The target was a Fis family transcriptional regulator from Caballeronia.

Target sequence: MAHVVLFTLFLTEAGHGLLDAAYLRKVEGELAGVLKHGEATGEWGFPSSLIEPLTIIVNEHDRQLHEVRLAEIAAATRRLDQRRAIAMRLADAERTATS

Starting binder sequence: MSLKEKIKKFMKDYIEEERKYVEENKSPEDDDDILLIIVVKQLVMSAYVRAILLFSKNSNPKKFKEVIEIAEEVFESFMKELDKLEEEVKKRAQ

The two are predicted to dock like this:
């Protein structure tokens, strides 16, 4: 889920979005909170308050896929892959520091 | 049909319809098999999100977890096939 929101955000920052970047960042933060809560408590529920925002974002995501040049889509995909690689290295560093 | 079969059918149908649209409407400058594979990977991610929204609406935590696990299994299967295809296309370009 967070991947779709981040991808949409990257194309929006590149000038291809109809939604505010601040709105997209807010929804990403809410999704991260749901995942952390579920991992911490074992209580998994999909907040009904996220249904409409995620529907709006996935529709925008697919609109971007229909209308944006494929080369720019590929550039956003590479940017997302790089961000995930950095996040994995930071997570590994934290595990080593807390040993 | 089982819940797993319903989710898989939904995701497959959505990805195929969206792939056809993208392929038919892409710019001639974007006529590249690698670019299309990258876009289809994003469509798989979109289908994953849509399946969760559709099949876990108003569900309890146990049902929600089941829907996510099924959708992730289907997602990984599609991504594995796309990764294999991408590597095959790259080898031919060498």
């Amino acid at each position: 889920m967070a991947h779709v929101v981040l991808f949409t955000l990257f194309l929006t920052e590149a000038g291809h979005g109809l939604l505010d970047a601040a709105y997209l960042r807010k929804v990403e933060g809410e999704l991260a909170g749901v995942l952390k809560h579920g991992e911490a408590t074992g209580e998994w529920g999909f907040p009904s308050s996220l249904i409409e925002p995620l529907t709006i974002i996935v529709n925008e995501h697919d609109r971007q896929l229909h209308e944006v040049r494929l080369a720019e889509i590929a550039a956003a995909t590479r940017r997302l892959d790089q961000r995930r690689a950095i996040a994995m290295r930071l997570a590994d560093a934290e595990r080593t520091a807390t040993s | 049909m089982s819940l797993k079969e319903k989710i898989k059918k939904f995701m497959k149908d959505y990805i195929e319809e969206e792939r056809k649209y993208v392929e038919e409407n892409k710019s001639p400058e974007d006529d590249d098999d690698i670019l299309l594979i990258i876009v289809v990977k994003q469509l798989v991610m979109s289908a994953y999100v849509r399946a969760i929204l559709l099949f876990s609406k108003n569900s309890n935590p146990k049902k929600f977890k089941e829907v996510i696990e099924i959708a992730e299994e289907v997602f990984e299967s599609f991504m594995k096939e796309l990764d294999k295809l991408e590597e095959e296309v790259k080898k031919r370009a060498q």

All structures and binding effects described here came from computational prediction, not from measurement.

## Round 1

With Y14->F, M45->Y and P61->S installed, the binder was predicted to be about equivalent, so the parent sequence stayed. Without its hydroxyl, F14 lost the hydrogen bond to target D62. Y45, in helix 2, packed against target H3 and hydrogen-bonded to target R84, while S61, in helix 3, bonded to the backbone of target W44. Gains and losses may have cancelled.

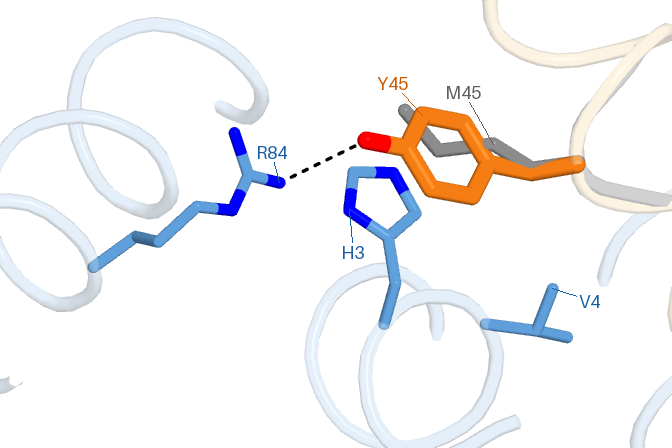
M45->Y beside target H3, V4 and R84, with the old side chain gray, the new one orange and target residues blue. The close-ups each come from a single predicted structure, whose polar contacts are dashed; only those that persist from model to model count as bonds in the text.

## Round 2

The E29->A, S46->I, F64->S variant lost predicted affinity and was dropped. Alanine removed a loop salt bridge to target R69. In helix 2, I46 exchanged serine's hydrogen bond to target D62 for packing against target H61 and L65. In helix 3, phenylalanine had covered target W44, G45 and F46, whereas the small S64 only grazed F46. Any of these losses could have mattered.

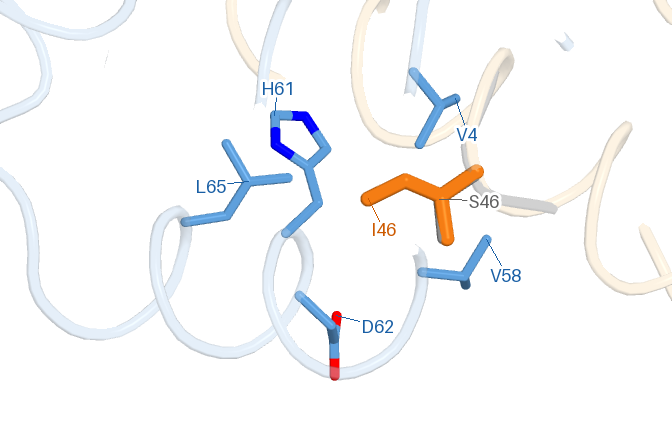
S46->I with target V4, V58, H61, D62 and L65.

## Round 3

Next came E18->Q, E29->D and R50->E, which together hurt predicted binding and were discarded. Q18 kept the hydrogen bond to target H66, and D29 the salt bridge to target R69. The likelier problem lay in helix 2, where R50 had formed a salt bridge with target D62 and hydrogen bonds to target N59 and the V58 backbone. Glutamate lost all three and brought a negative charge near D62.

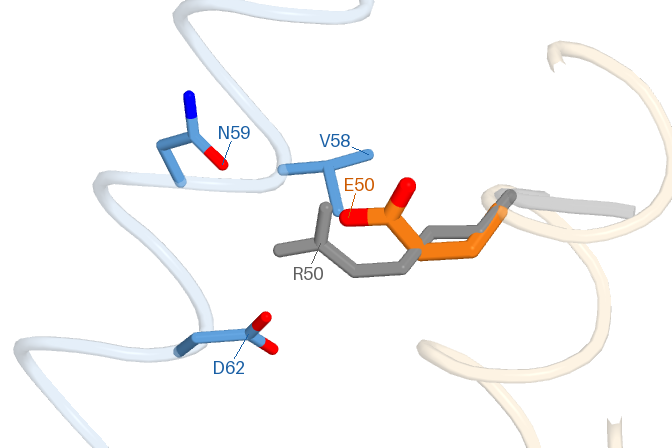
R50->E with target V58, N59 and D62.

## Round 4

With Y48->M, R50->M and F64->M, the binder was expected to bind far less avidly, and the parent sequence stood. M50 still packed on target V58 but could not reproduce arginine's polar bonds. M64 retained only target G45 of the three loop residues that the aromatic ring had covered, and M48 lost tyrosine's faint contact with target M1. The damage could not be assigned to one replacement.

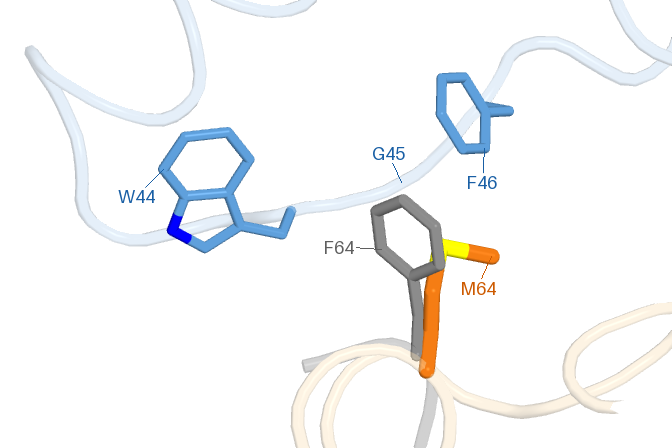
F64->M with target W44, G45 and F46.

## Round 5

With E18->I, Q42->M and R50->Y installed, the binder was predicted to be far inferior and was set aside. The modelled placement was too uncertain for new contacts to be read. The original residues had hydrogen-bonded to target H66, T77 and N59, respectively, so removing several polar anchors at once was a plausible cause.

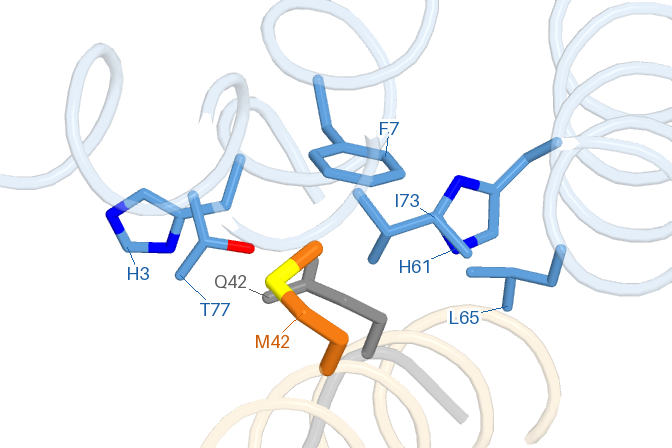
Q42->M with target H3, F7, H61, L65, I73 and T77.

## Round 6

The D30->Q, Q42->V, Y48->F variant lost affinity in the prediction and was not kept. Neutral Q30 lacked the aspartate's salt bridge to target R69 and hydrogen bond to the target L70 backbone. V42 still packed on target F7 and L65 but could not hydrogen-bond to T77. F48 packed on target M1, and binder K26 found new backbone partners, apparently without making up the deficit.

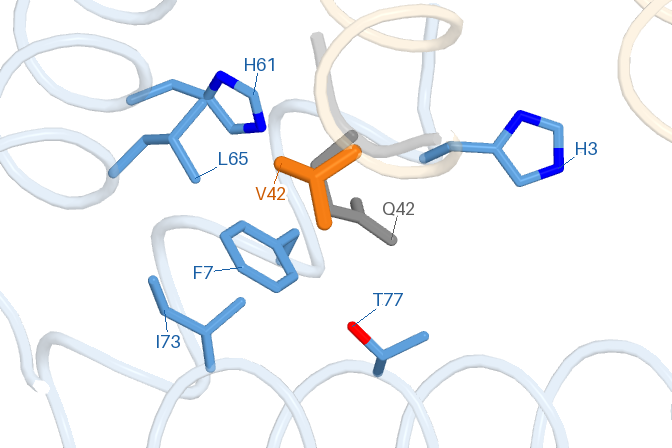
Q42->V with target H3, F7, H61, L65, I73 and T77.

## Round 7

Consider V49->L. It helped predicted binding, and the variant became the parent sequence. This helix 2 position packed against target M1, V4 and V58 both before and after, so new partners did not explain the gain. Leucine, one carbon larger and more favorable in a helix than valine, may have filled the same hydrophobic patch more snugly.

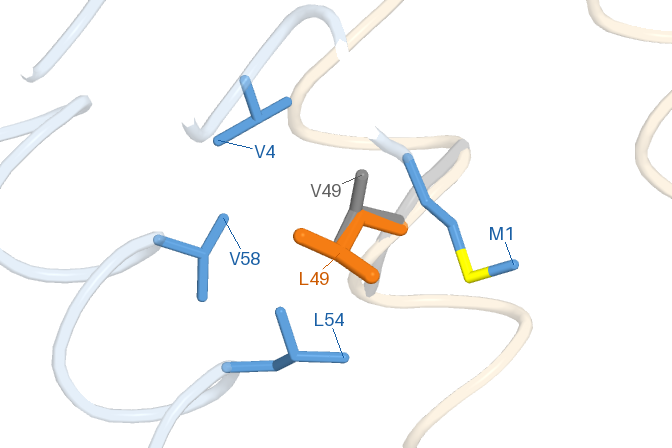
V49->L with target M1, V4, L54 and V58.

## Round 8

With S46->R, the binder was expected to bind far less avidly, so serine stayed. Serine had made a single hydrogen bond to target D62. Arginine formed a salt bridge with it, hydrogen-bonded to target H61 and packed on target V58. However, binder Y14 lost its bond to D62, and binder E18 its bond to target H66. The long side chain probably crowded a site suited to a small one, disturbing its neighbors.

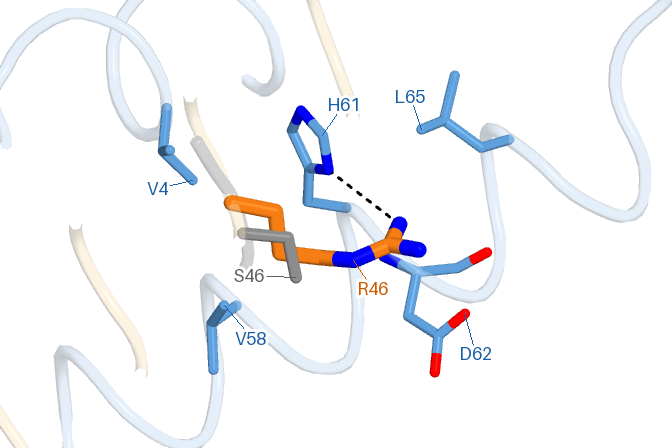
S46->R with target V4, V58, H61, D62 and L65.

## Round 9

With M45->Y and P61->S installed, the binder was predicted to be superior and became the parent sequence. Y45 packed on target H3, as methionine had in the parent. Proline had made no lasting contact, but S61 hydrogen-bonded to the backbones of target G42 and W44 and packed against E43 and W44, making it the more visible contributor. Unlike in round 1, the pair came with Y14 intact and L49 present, and either could explain the different outcome.

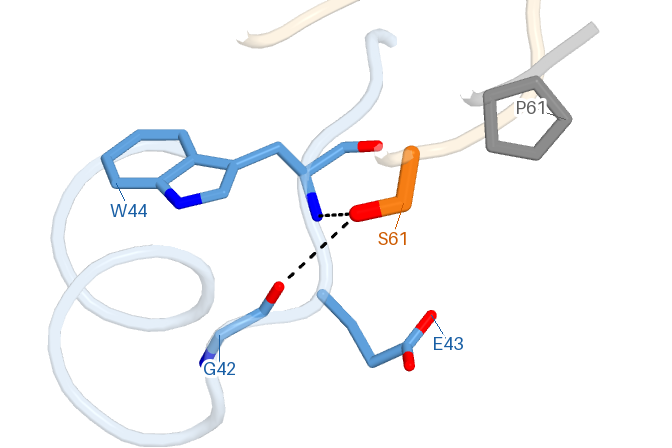
P61->S with target G42, E43 and W44.

## Round 10

The S46->D, Y48->L, N60->D variant lost a great deal of predicted affinity and was dropped. D46 hydrogen-bonded to target H61 but placed a negative charge beside target D62, and binder R50 lost its salt bridge to that residue. L48 retreated from target M1, while position 60 only brushed target W44 either way. Repulsion near D62 seemed the likeliest cause.

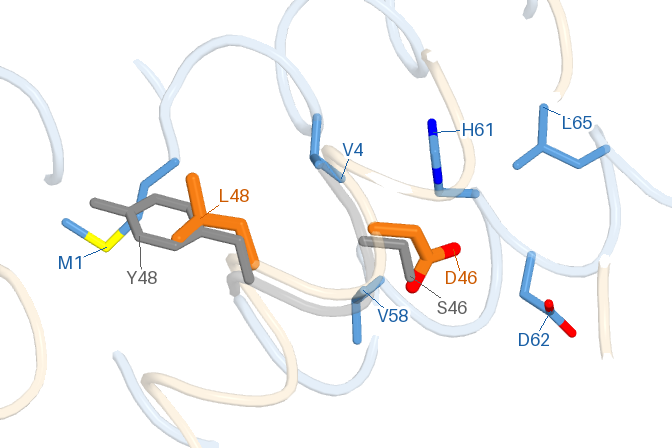
S46->D and Y48->L with target M1, V4, V58, H61, D62 and L65.

## Round 11

Then came D31->N, Q42->E and I68->M, which helped predicted binding and were all carried into the parent sequence. E42 kept the packing on target F7 and L65 and the hydrogen bond to H3 that glutamine made in the parent, and added a bond to target H61. A carboxylate is a good acceptor for histidine donors. In helix 3, M68 packed on target M1 and W44, where isoleucine had only skimmed M1. Loop position 31 made no stable contact in either form. The individual contributions remained unresolved.

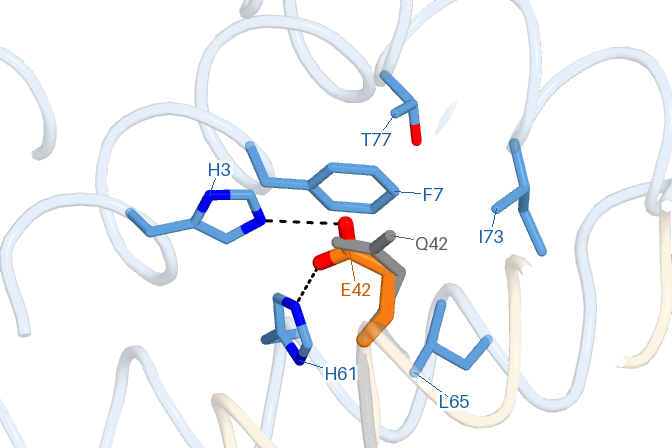
Q42->E with target H3, F7, H61, L65, I73 and T77.

## Round 12

With S46->R and K57->A, the binder was expected to hold the target far less avidly, and the parent sequence remained. R46 again engaged target H61 and D62, while binder Y14 lost its bond to D62 and binder R50 its bond to the target V58 backbone. Loop position 57 contributed little contact before or after, which pointed to the arginine.

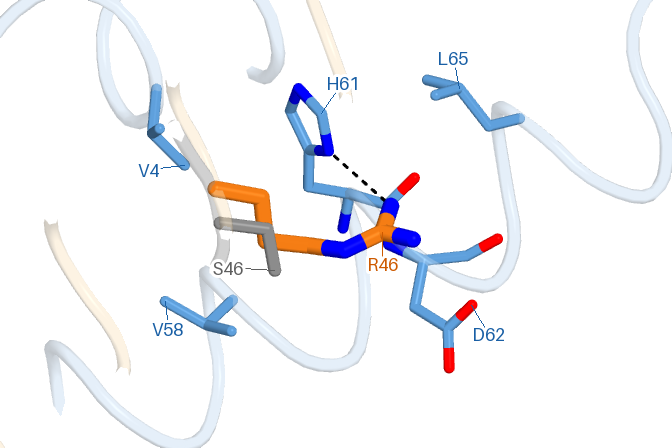
S46->R with target V4, V58, H61, D62 and L65.

## Round 13

With V22->F, I38->L and S46->R installed, the binder was predicted to be far inferior and was discarded. F22, in helix 1, packed on target L65 and H66, which valine had hardly reached. L38 kept target A74 but lost T77. R46 paired with target D62, and the bond from binder Y14 disappeared again. The added aromatic packing did not rescue the combination.

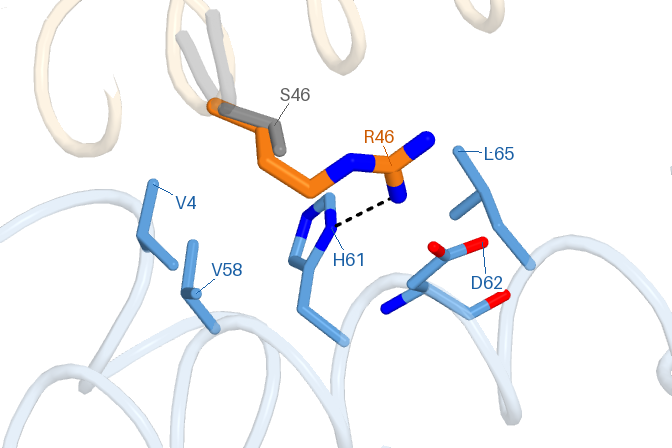
S46->R with target V4, V58, H61, D62 and L65.

## Round 14

The Y45->R, Y48->L variant roughly kept its predicted affinity, leaving the parent sequence in place. R45 packed on target H3 and added a hydrogen bond to it, but sat near the like-charged target R84. L48 loosened the contact with target M1, and binder E42 lost its bond to target H61. Both positions appeared tolerant, suggesting that Y48->L was not the main problem in round 10.

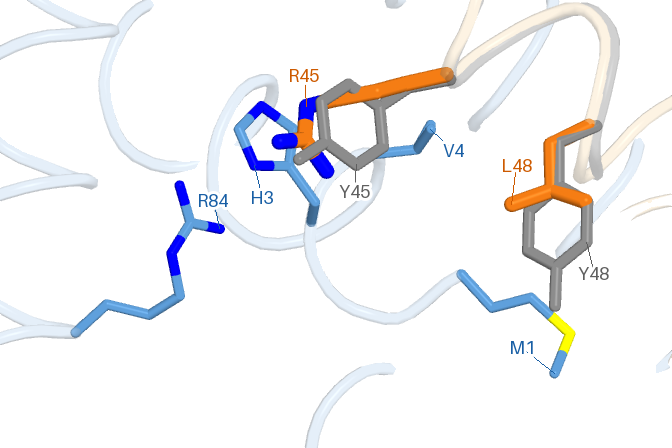
Y45->R and Y48->L with target M1, H3, V4 and R84.

## Round 15

Now take E18->K, L35->A and S46->R. They hurt predicted binding and were not retained. K18 gave up the hydrogen bond to target H66 but turned repulsion from target D62 into a salt bridge. A35 kept target L70 and lost A71. R46 also paired with D62, again at the expense of binder Y14. The setback was smaller than in the earlier R46 variants, perhaps because of the lysine, though it was not tested alone.

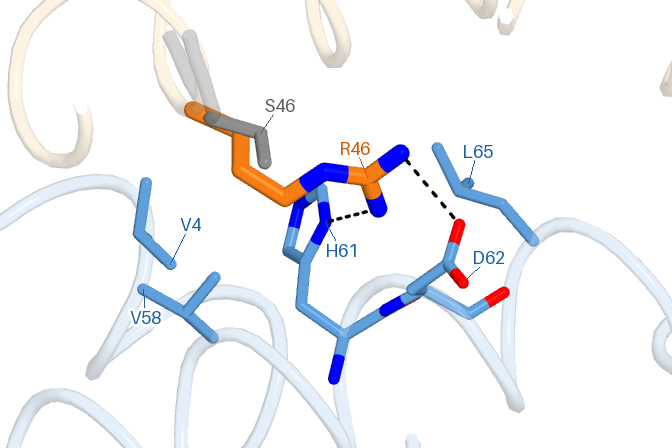
S46->R with target V4, V58, H61, D62 and L65.

## Round 16

With V22->F and S46->R, the binder was expected to bind far less avidly, so the parent sequence stood. F22 packed on target L70 this time, and binder K26 lost its contact there. R46 bonded to target H61 and D62, while binder Y14 and E18 lost their hydrogen bonds, as in round 8. Crowding at position 46 again seemed likely.

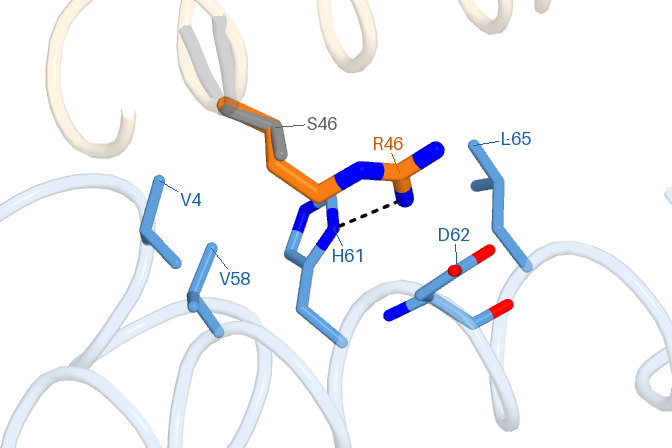
S46->R with target V4, V58, H61, D62 and L65.

## Round 17

With L53->T and K65->V installed, the binder was predicted to be inferior and was dropped. L53, in helix 2, had packed against target F46, I51 and L54. The shorter, more polar threonine lost F46 and only grazed the other two. Binder position 65 packed on target W44 as either lysine or valine, so an underfilled hydrophobic patch at position 53 was the likelier explanation.

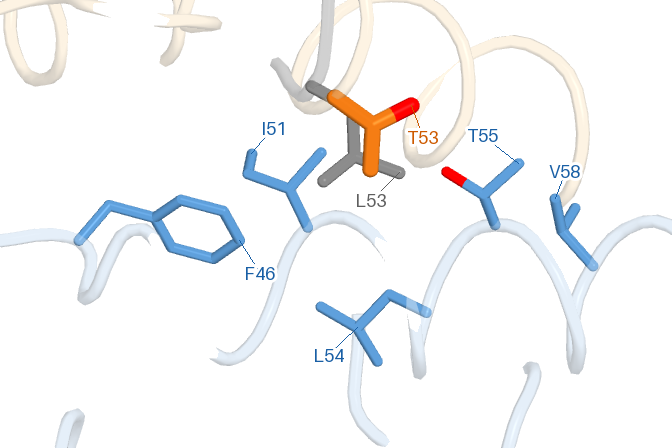
L53->T with target F46, I51, L54, T55 and V58.

## The resulting design

The best design was the parent sequence from round 11, carrying D31->N, Q42->E, M45->Y, V49->L, P61->S and I68->M. It was predicted to bind far better than the starting binder, with a confidently modelled interface.

Final binder sequence: MSLKEKIKKFMKDYIEEERKYVEENKSPEDNDDILLIIVVKELVYSAYLRAILLFSKNSNSKKFKEVMEIAEEVFESFMKELDKLEEEVKKRAQ

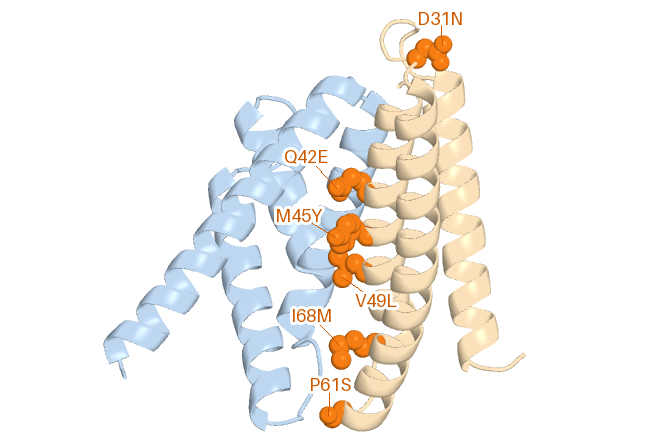
The whole final complex, with the target pale blue, the binder pale orange and side chains that differ from the start as orange spheres.

The predictions favored a small hydroxyl side chain at binder position 46, with Y14 and the positively charged R50 joining it around target D62. Arginine at 46 was harmful alone despite its extra contacts. Variants with isoleucine or aspartate there, or without R50, also fared worse, although each carried other replacements.

On the hydrophobic surface formed by target M1, V4, F46, I51, L54 and V58, the predictions favored leucine at binder positions 49 and 53, with the clearest evidence for 49. Along the target loop around W44, the preferred design offered an aromatic F64, a hydrogen-bonding S61 and a long, nonpolar M68. It also placed E42 between target H3 and H61, and kept D30 against target R69, with L35, I38 and V39 covering the helix beyond. Binder positions 45 and 48 appeared more forgiving.

Overall, the predictions argued against bulk at binder position 46, added negative charge beside target D62, and trimming the side chains that covered the target's hydrophobic patches.